# Side-chain replacements in a minibinder against a bacterial cytosolic protein

The target is a cytosolic protein from bacteria, or possibly one domain of it.

Target sequence: MTLVQYNQRYEEIIHADWPRNKKDKKLAELMTEMEQVYQIPMLRNEEWERENKRVIALYRKVSLSRSF

Starting binder, 89 residues: MSLKEKDKEIRRLVKEALKIAKKIVEKRKKEKGENSPLPFSPEEVKEILEEVAEEFKEKTGVSLSDLMKEMSFFMVLRLYKRIKQIIDQ

In silico complex, binder last:
Amino acid sequence: MTLVQYNQRYEEIIHADWPRNKKDKKLAELMTEMEQVYQIPMLRNEEWERENKRVIALYRKVSLSRSF
Amino acid sequence: MSLKEKDKEIRRLVKEALKIAKKIVEKRKKEKGENSPLPFSPEEVKEILEEVAEEFKEKTGVSLSDLMKEMSFFMVLRLYKRIKQIIDQ
């Protein structure tokens, strides 16, 4: 799945007619897939973030859209 | 140690923290009664988190706070939300 497709999936989840807890679960699943596909580091890694700005930007948006 | 090897070790430590959280929450649910529908109070949540931190340090030799200092912010947030889900289920 491409980054554009992940962003489209994010938008579909946000605008779906679902209760908040279902949206949160779907967003968590999206984050897990992105972590695996893009090998998002656990450690702080400025070089990786510079080279993957669009990936990390979407990942952060998804993370912040979940209820906390 | 390379960044990849250190990243792999951090992933292992995170899995251990989640395993400890599950164990402690199961223990606490037993103490409240297995079929109790009541969620943990804020005071109980704080106690659970402190117990997780203590056992994590004892078992791994690494403090949970030191682990989180090495992690990216969004991975720390991810870990916290996963622990919170364990507590709330």
């Amino acid at each position: 799945m491409t980054l554009v497709q992940y962003n489209q999936r994010y938008e579909e989840i946000i605008h779906a007619d679902w209760p908040r807890n279902k949206k949160d679960k779907k967003l968590a699943e999206l984050m897990t897939e992105m972590e695996q596909v893009y090998q998002i580091p656990m450690l702080r890694n400025e070089e990786w973030e510079r080279e993957n700005k669009r990936v990390i930007a979407l990942y952060r948006k998804v993370s912040l859209s979940r209820s906390f | 140690m390379s960044l990849k090897e250190k990243d792999k070790e951090i992933r292992r430590l995170v899995k251990e923290a989640l395993k400890i959280a599950k164990k402690i929450v199961e223990k606490r649910k037993k103490e409240k009664g297995e079929n109790s529908p009541l969620p943990f109070s804020p005071e109980e949540v704080k106690e659970i988190l402190e117990e997780v931190a203590e056992e994590f340090k004892e078992k791994t030799g690494v403090s949970l706070s030191d682990l989180m200092k090495e992690m990216s912010f969004f991975m720390v947030l991810r870990l916290y939300k996963r622990i919170k889900q364990i507590i709330d289920q």

The site on the target comprises a loop from Gln39 to Asn45, neighbouring helical surfaces that include Glu35, Tyr59 and Arg60, and the C-terminal stretch bearing Arg66 and Phe68. The binder meets it with helix 1, the end of helix 3, the following loop and helix 4.

All structures and binding outcomes here are computed, not measured. Each variant is built on and compared with the reference, the best design up to that point.

## Ile10Ala

In short, Ile10Ala is predicted to give much better binding. In helix 1, both isoleucine and alanine rest against target Met42 and Leu43. With alanine present, binder Met71 gains a contact with target Met42, while binder Lys6 loses its packing against target Leu43. The smaller side chain may let the target loop settle more snugly against the binder. This variant becomes the reference.

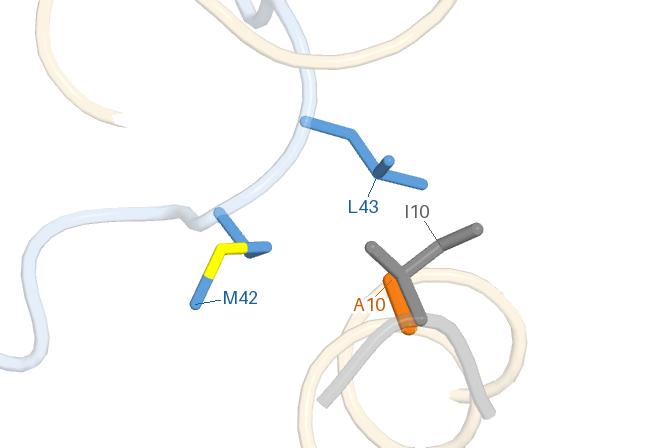
Ile10Ala beside target Met42 and Leu43, with the old side chain in gray, the new one in orange and target residues in blue. Each close-up shows one of several predicted models, with close polar atoms joined by dashes; the discussion ignores those that don't recur across predictions.

## Ala10Phe/Arg78Tyr

Introducing Ala10Phe/Arg78Tyr sharply decreases predicted affinity. In the reference, Arg78 of helix 4 forms a salt bridge with target Glu35, contacts target Met31 and hydrogen-bonds to target Thr32 and the Ala28 backbone. The variant cannot be placed reliably on the target. Loss of that polar network and crowding at position 10 are both plausible causes. Neither replacement is kept.

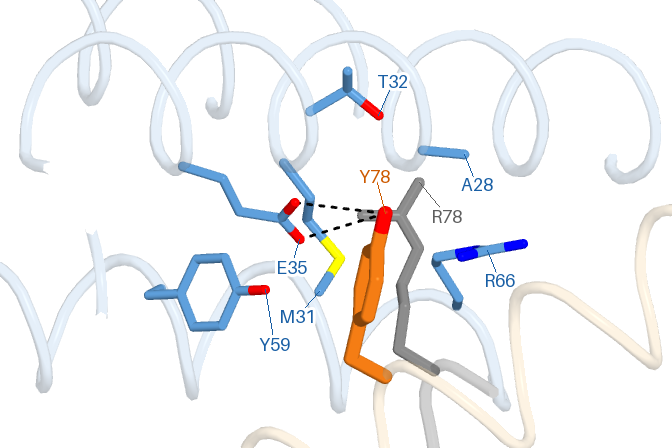
Arg78Tyr among target Ala28, Met31, Thr32 and Glu35.

## Asp7Leu

Per the model, Asp7Leu probably lowers affinity by a wide margin. Asp7, in helix 1, lies against target Pro41 and Met42 and hydrogen-bonds to the target backbone at Met42 and Leu43. No dependable bound structure emerges for the variant. A leucine side chain cannot accept hydrogen bonds, which suggests that these bonds anchor the loop. Asp7 stays.

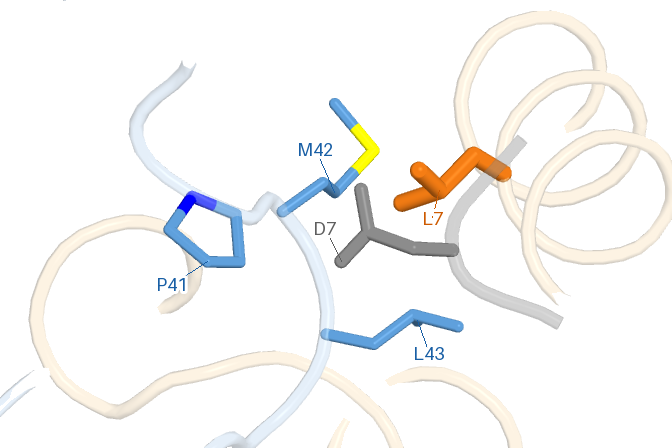
Asp7Leu next to target Pro41, Met42 and Leu43.

## Lys6Ile/Ala10Arg

Incorporating Lys6Ile/Ala10Arg is expected to reduce affinity greatly. Position 6 of helix 1 only grazes target Leu43 with either residue. Binder Arg10 still contacts target Leu43 but lacks alanine's contact with Met42. A long, charged side chain probably suits this hydrophobic patch poorly, although its effect is not isolated. The pair is dropped.

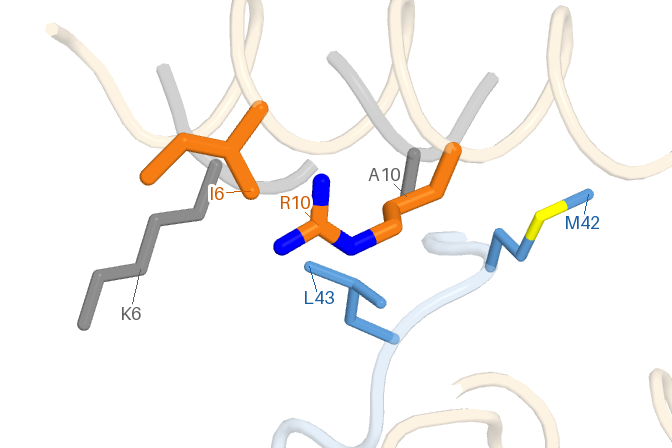
Lys6Ile/Ala10Arg with target Met42 and Leu43.

## Val14Ile

Versus the reference, Val14Ile is predicted to bind about equally well. Val14 in helix 1 packs against target Met42, whereas isoleucine merely brushes it. Elsewhere, binder Lys81 gains a contact with target Arg66 and a hydrogen bond to the target Ser67 backbone. These changes may offset each other, and Val14 is retained.

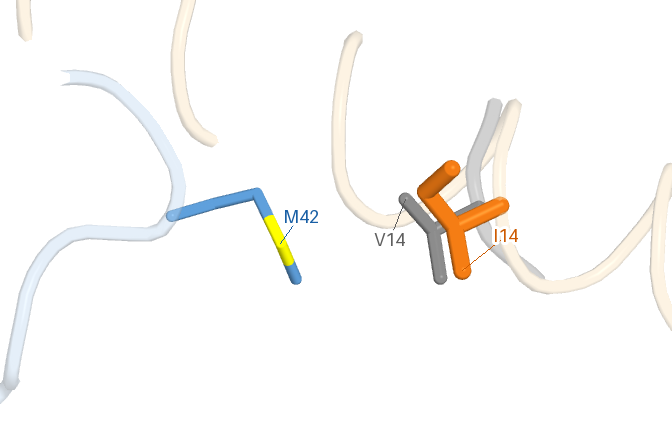
Val14Ile beside target Met42.

## Arg11Lys

For Arg11Lys, the prediction is better binding. Both side chains reach from helix 1 to hydrogen-bond with the target Ile40 backbone and touch target Met42. Lysine also lies against target Pro41, so its slimmer, flexible chain may follow the loop more closely while still donating the bond. Lys11 joins Ala10 in the reference.

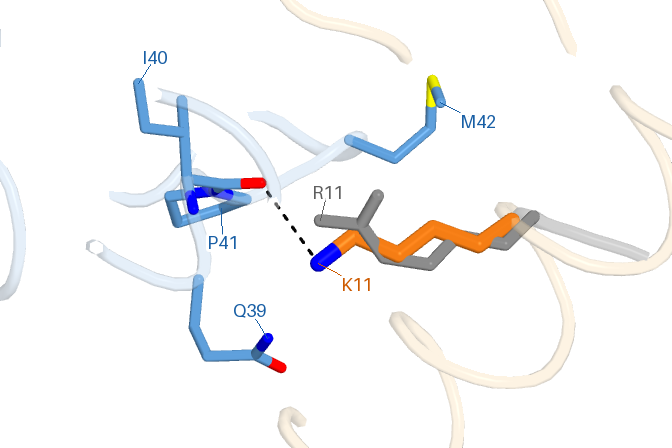
Arg11Lys along target Gln39, Ile40, Pro41 and Met42.

## Met71Tyr

Introducing Met71Tyr strongly decreases computed affinity. Met71, in the loop between binder helices 3 and 4, contacts target Met42, and its backbone hydrogen-bonds to target Arg44. The variant's bound position is uncertain, but a rigid ring may not fit where flexible methionine does. The reference stands.

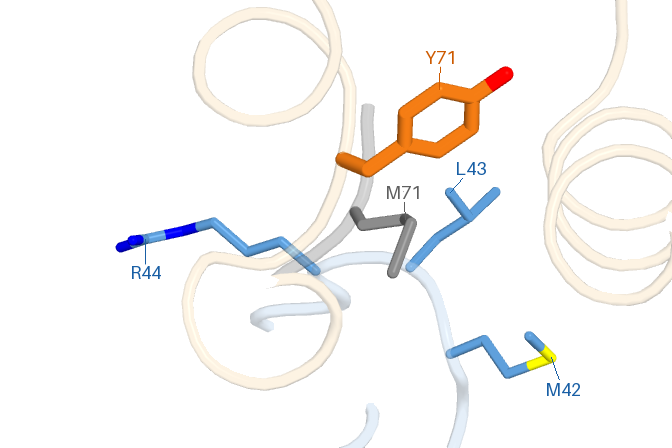
Met71Tyr near target Met42, Leu43 and Arg44.

## Glu70Lys

According to the model, Glu70Lys probably leaves affinity about the same. This helix 3 position bonds to target Arg44 backbone to backbone in both designs, which may explain why reversing its charge is tolerated. Binder Lys11 loses its contact with target Pro41 at no evident cost. Glu70 is retained.

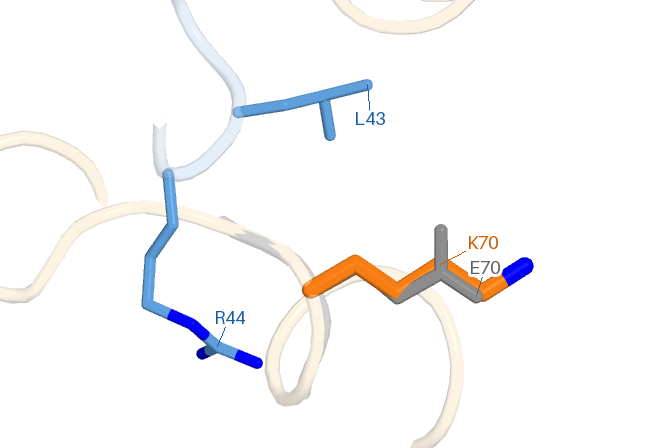
Glu70Lys near target Leu43 and Arg44.

## Arg78Glu

Incorporating Arg78Glu is expected to reduce affinity. Glutamate keeps the contact with target Met31 and turns a like-charge approach to target Arg66 into a salt bridge. However, it gives up the salt bridge to target Glu35 and the hydrogen bonds to target Ala28 and Thr32. The new pairing apparently does not repay that loss, and Arg78 stays.

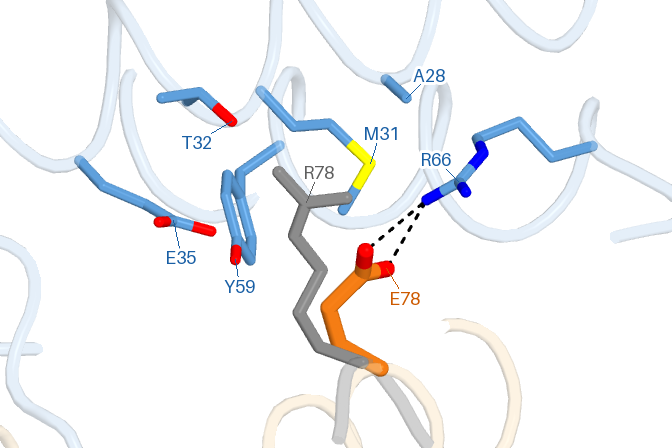
Arg78Glu among target Ala28, Met31, Thr32, Glu35 and Arg66.

## Lys6Arg/Met71Val

Compared with the reference, Lys6Arg/Met71Val is predicted to bind worse. Binder position 6 remains at the fringe of target Leu43. Binder Val71 still touches target Met42 but lacks the backbone bond to target Arg44, and binder Met75 loses contact with target Tyr59. Short, branched valine may shift the binder loop, though either replacement could contribute. Neither is carried forward.

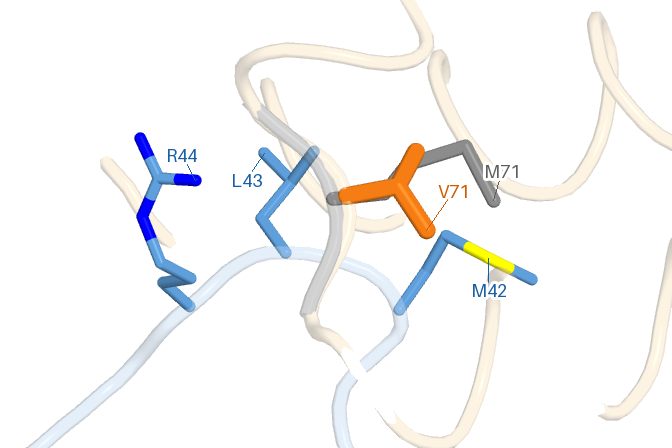
Met71Val near target Met42, Leu43 and Arg44.

## Glu70Phe/Phe74Tyr

In brief, Glu70Phe/Phe74Tyr gives weaker predicted binding. Binder position 70 keeps its backbone bond to target Arg44, and Tyr74 in helix 4 covers target Arg60, Ser63 and Leu64 as phenylalanine does. Binder Lys81 no longer sits close to the like charge of target Arg66. These contacts do not explain the decline. The reference is unchanged.

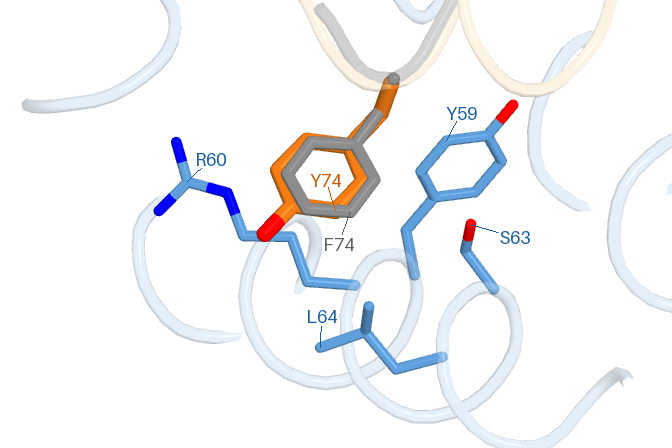
Phe74Tyr with target Tyr59, Arg60, Ser63 and Leu64.

## Met71Gln/Leu77Val

Introducing Met71Gln/Leu77Val greatly decreases modelled affinity, and the variant has no reliable placement. Leu77 in helix 4 only skims target Ser63 in the reference, whereas binder Met71 packs against target Met42. Polar glutamine may disrupt that hydrophobic contact, but the two effects cannot be separated. Both replacements are discarded.

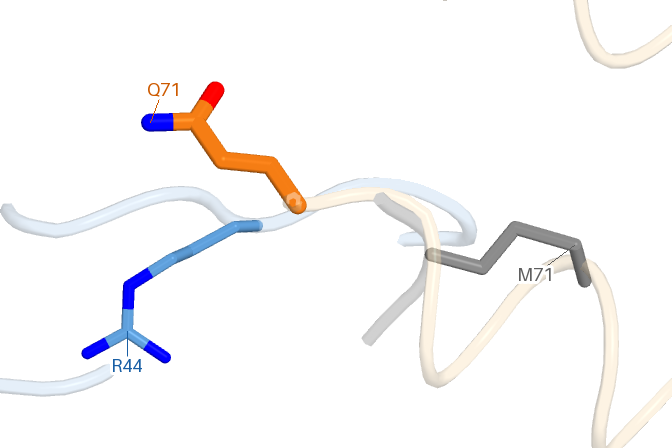
Met71Gln near target Arg44, with the old binder laid onto the new pose.

## Leu3Val

Per the model, Leu3Val probably makes little difference to affinity. Leu3, early in helix 1, contacts target Asn45, which the shorter valine hardly reaches. Binder Lys11 also loses its contact with target Pro41. Neither contact appears essential, so the latter may not account for the benefit of Arg11Lys. Leu3 is retained.

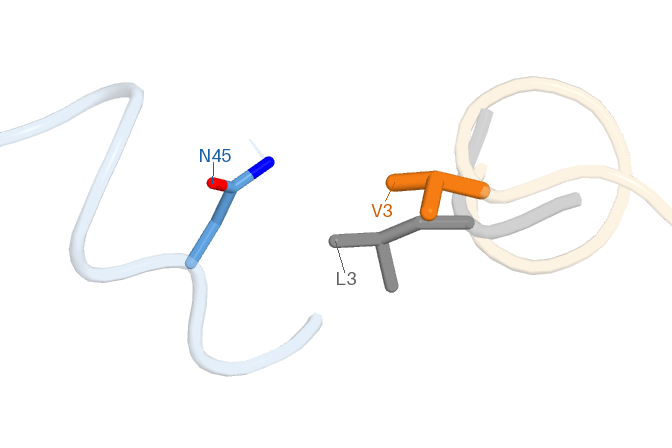
Leu3Val beside target Asn45.

## Phe74Leu/Met75Arg

Incorporating Phe74Leu/Met75Arg is expected to boost affinity. In helix 4, Leu74 keeps contact with target Arg60 and exchanges target Ser63 and Leu64 for Tyr59. Binder Met75 packs against target Glu35, Ile40, Met42 and Tyr59. Arginine retains the Glu35 and Met42 packing, adding a salt bridge to Glu35 and hydrogen bonds to the target backbone at Ile40 and Pro41.

Meanwhile, binder Lys11 loses contact with target Pro41, and binder Met71 loses its bond to target Arg44. Matching arginine to a carboxylate and backbone carbonyls plausibly outweighs these losses, although neither replacement is tested alone. Both enter the reference.

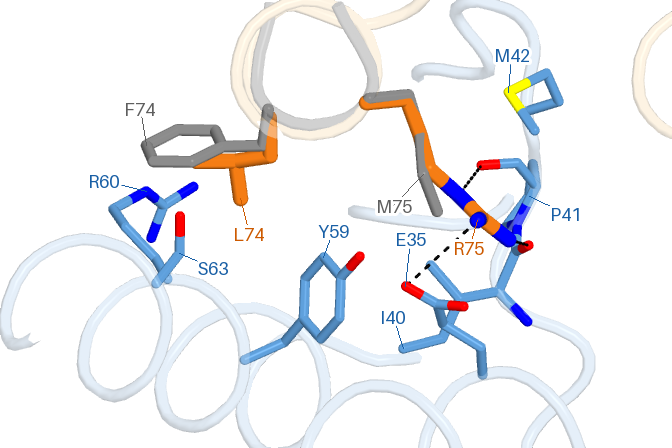
Phe74Leu/Met75Arg among target Glu35, Ile40, Pro41, Met42, Tyr59 and Arg60.

## Arg75Trp

Versus the reference, Arg75Trp is predicted to bind worse. Tryptophan preserves the packing against target Glu35 and Met42 and the bond to target Pro41, but forfeits the salt bridge and the bond to target Ile40. Binder Lys81 gains a bond to the target Arg66 backbone, while binder Ser72 loses contact with target Arg44. Bulk appears to be no substitute for arginine's charge and hydrogen bonding, and Arg75 stays.

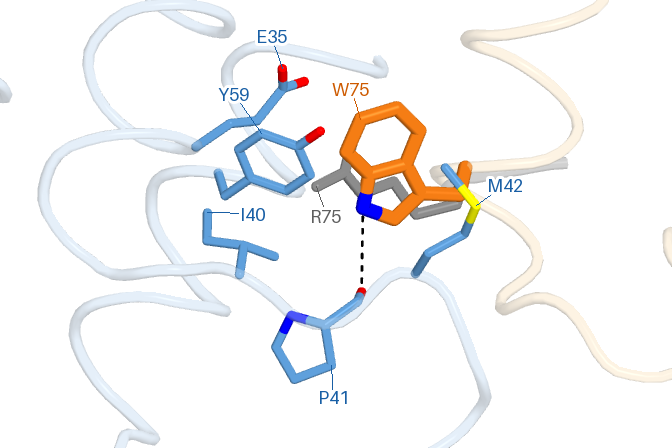
Arg75Trp with target Glu35, Ile40, Pro41 and Met42.

## Ser72Asn

For Ser72Asn, the prediction is essentially no change in binding. This binder loop position keeps its backbone-to-backbone bond with target Met42. Asparagine trades the contact with target Arg44 for a hydrogen bond to target Glu49, and binder Lys11 loses its bond to target Ile40. Gains and losses seem to balance, and Ser72 is retained.

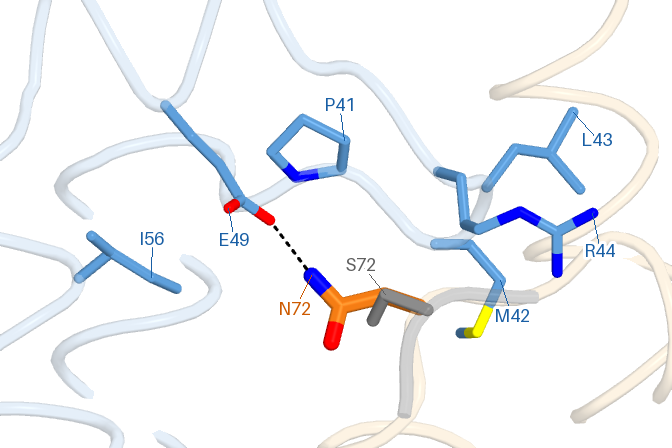
Ser72Asn near target Met42, Arg44 and Glu49.

## Ile10Ala/Arg11Lys/Phe74Leu/Met75Arg

The best design of the series carries these four replacements. It is predicted to bind far better than the starting binder, and its interface is modelled with confidence.

Final binder sequence: MSLKEKDKEAKRLVKEALKIAKKIVEKRKKEKGENSPLPFSPEEVKEILEEVAEEFKEKTGVSLSDLMKEMSFLRVLRLYKRIKQIIDQ

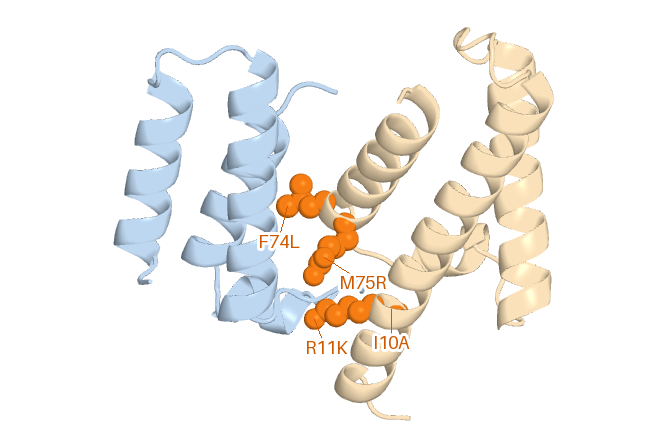
The final complex, with the target in pale blue, the binder in pale orange and side chains that differ from the start as orange spheres.

## What the target asks of a binder

The predictions favor a binder that surrounds target Met42 with nonpolar contacts while hydrogen-bonding to the adjacent backbone. On helix 1, this means an acceptor such as Asp7, a small residue at position 10, lysine over arginine at 11, and valine or isoleucine at 14. In the binder loop, flexible, hydrophobic Met71 is preferred. On helix 4, the predictions favor arginines at 75 and 78, each pairing with target Glu35 and bonding to the target backbone. Leucine at 74 is supported only in combination with Arg75.

Binder positions 3, 70 and 72 tolerate the single replacements tried, probably because they are peripheral or bond through the backbone. The predictions argue against leucine at 7, tyrosine at 71, tryptophan at 75 and glutamate at 78. On the weaker evidence of paired replacements, they also disfavor large side chains at 10, valine or glutamine at 71, and tyrosine at 74.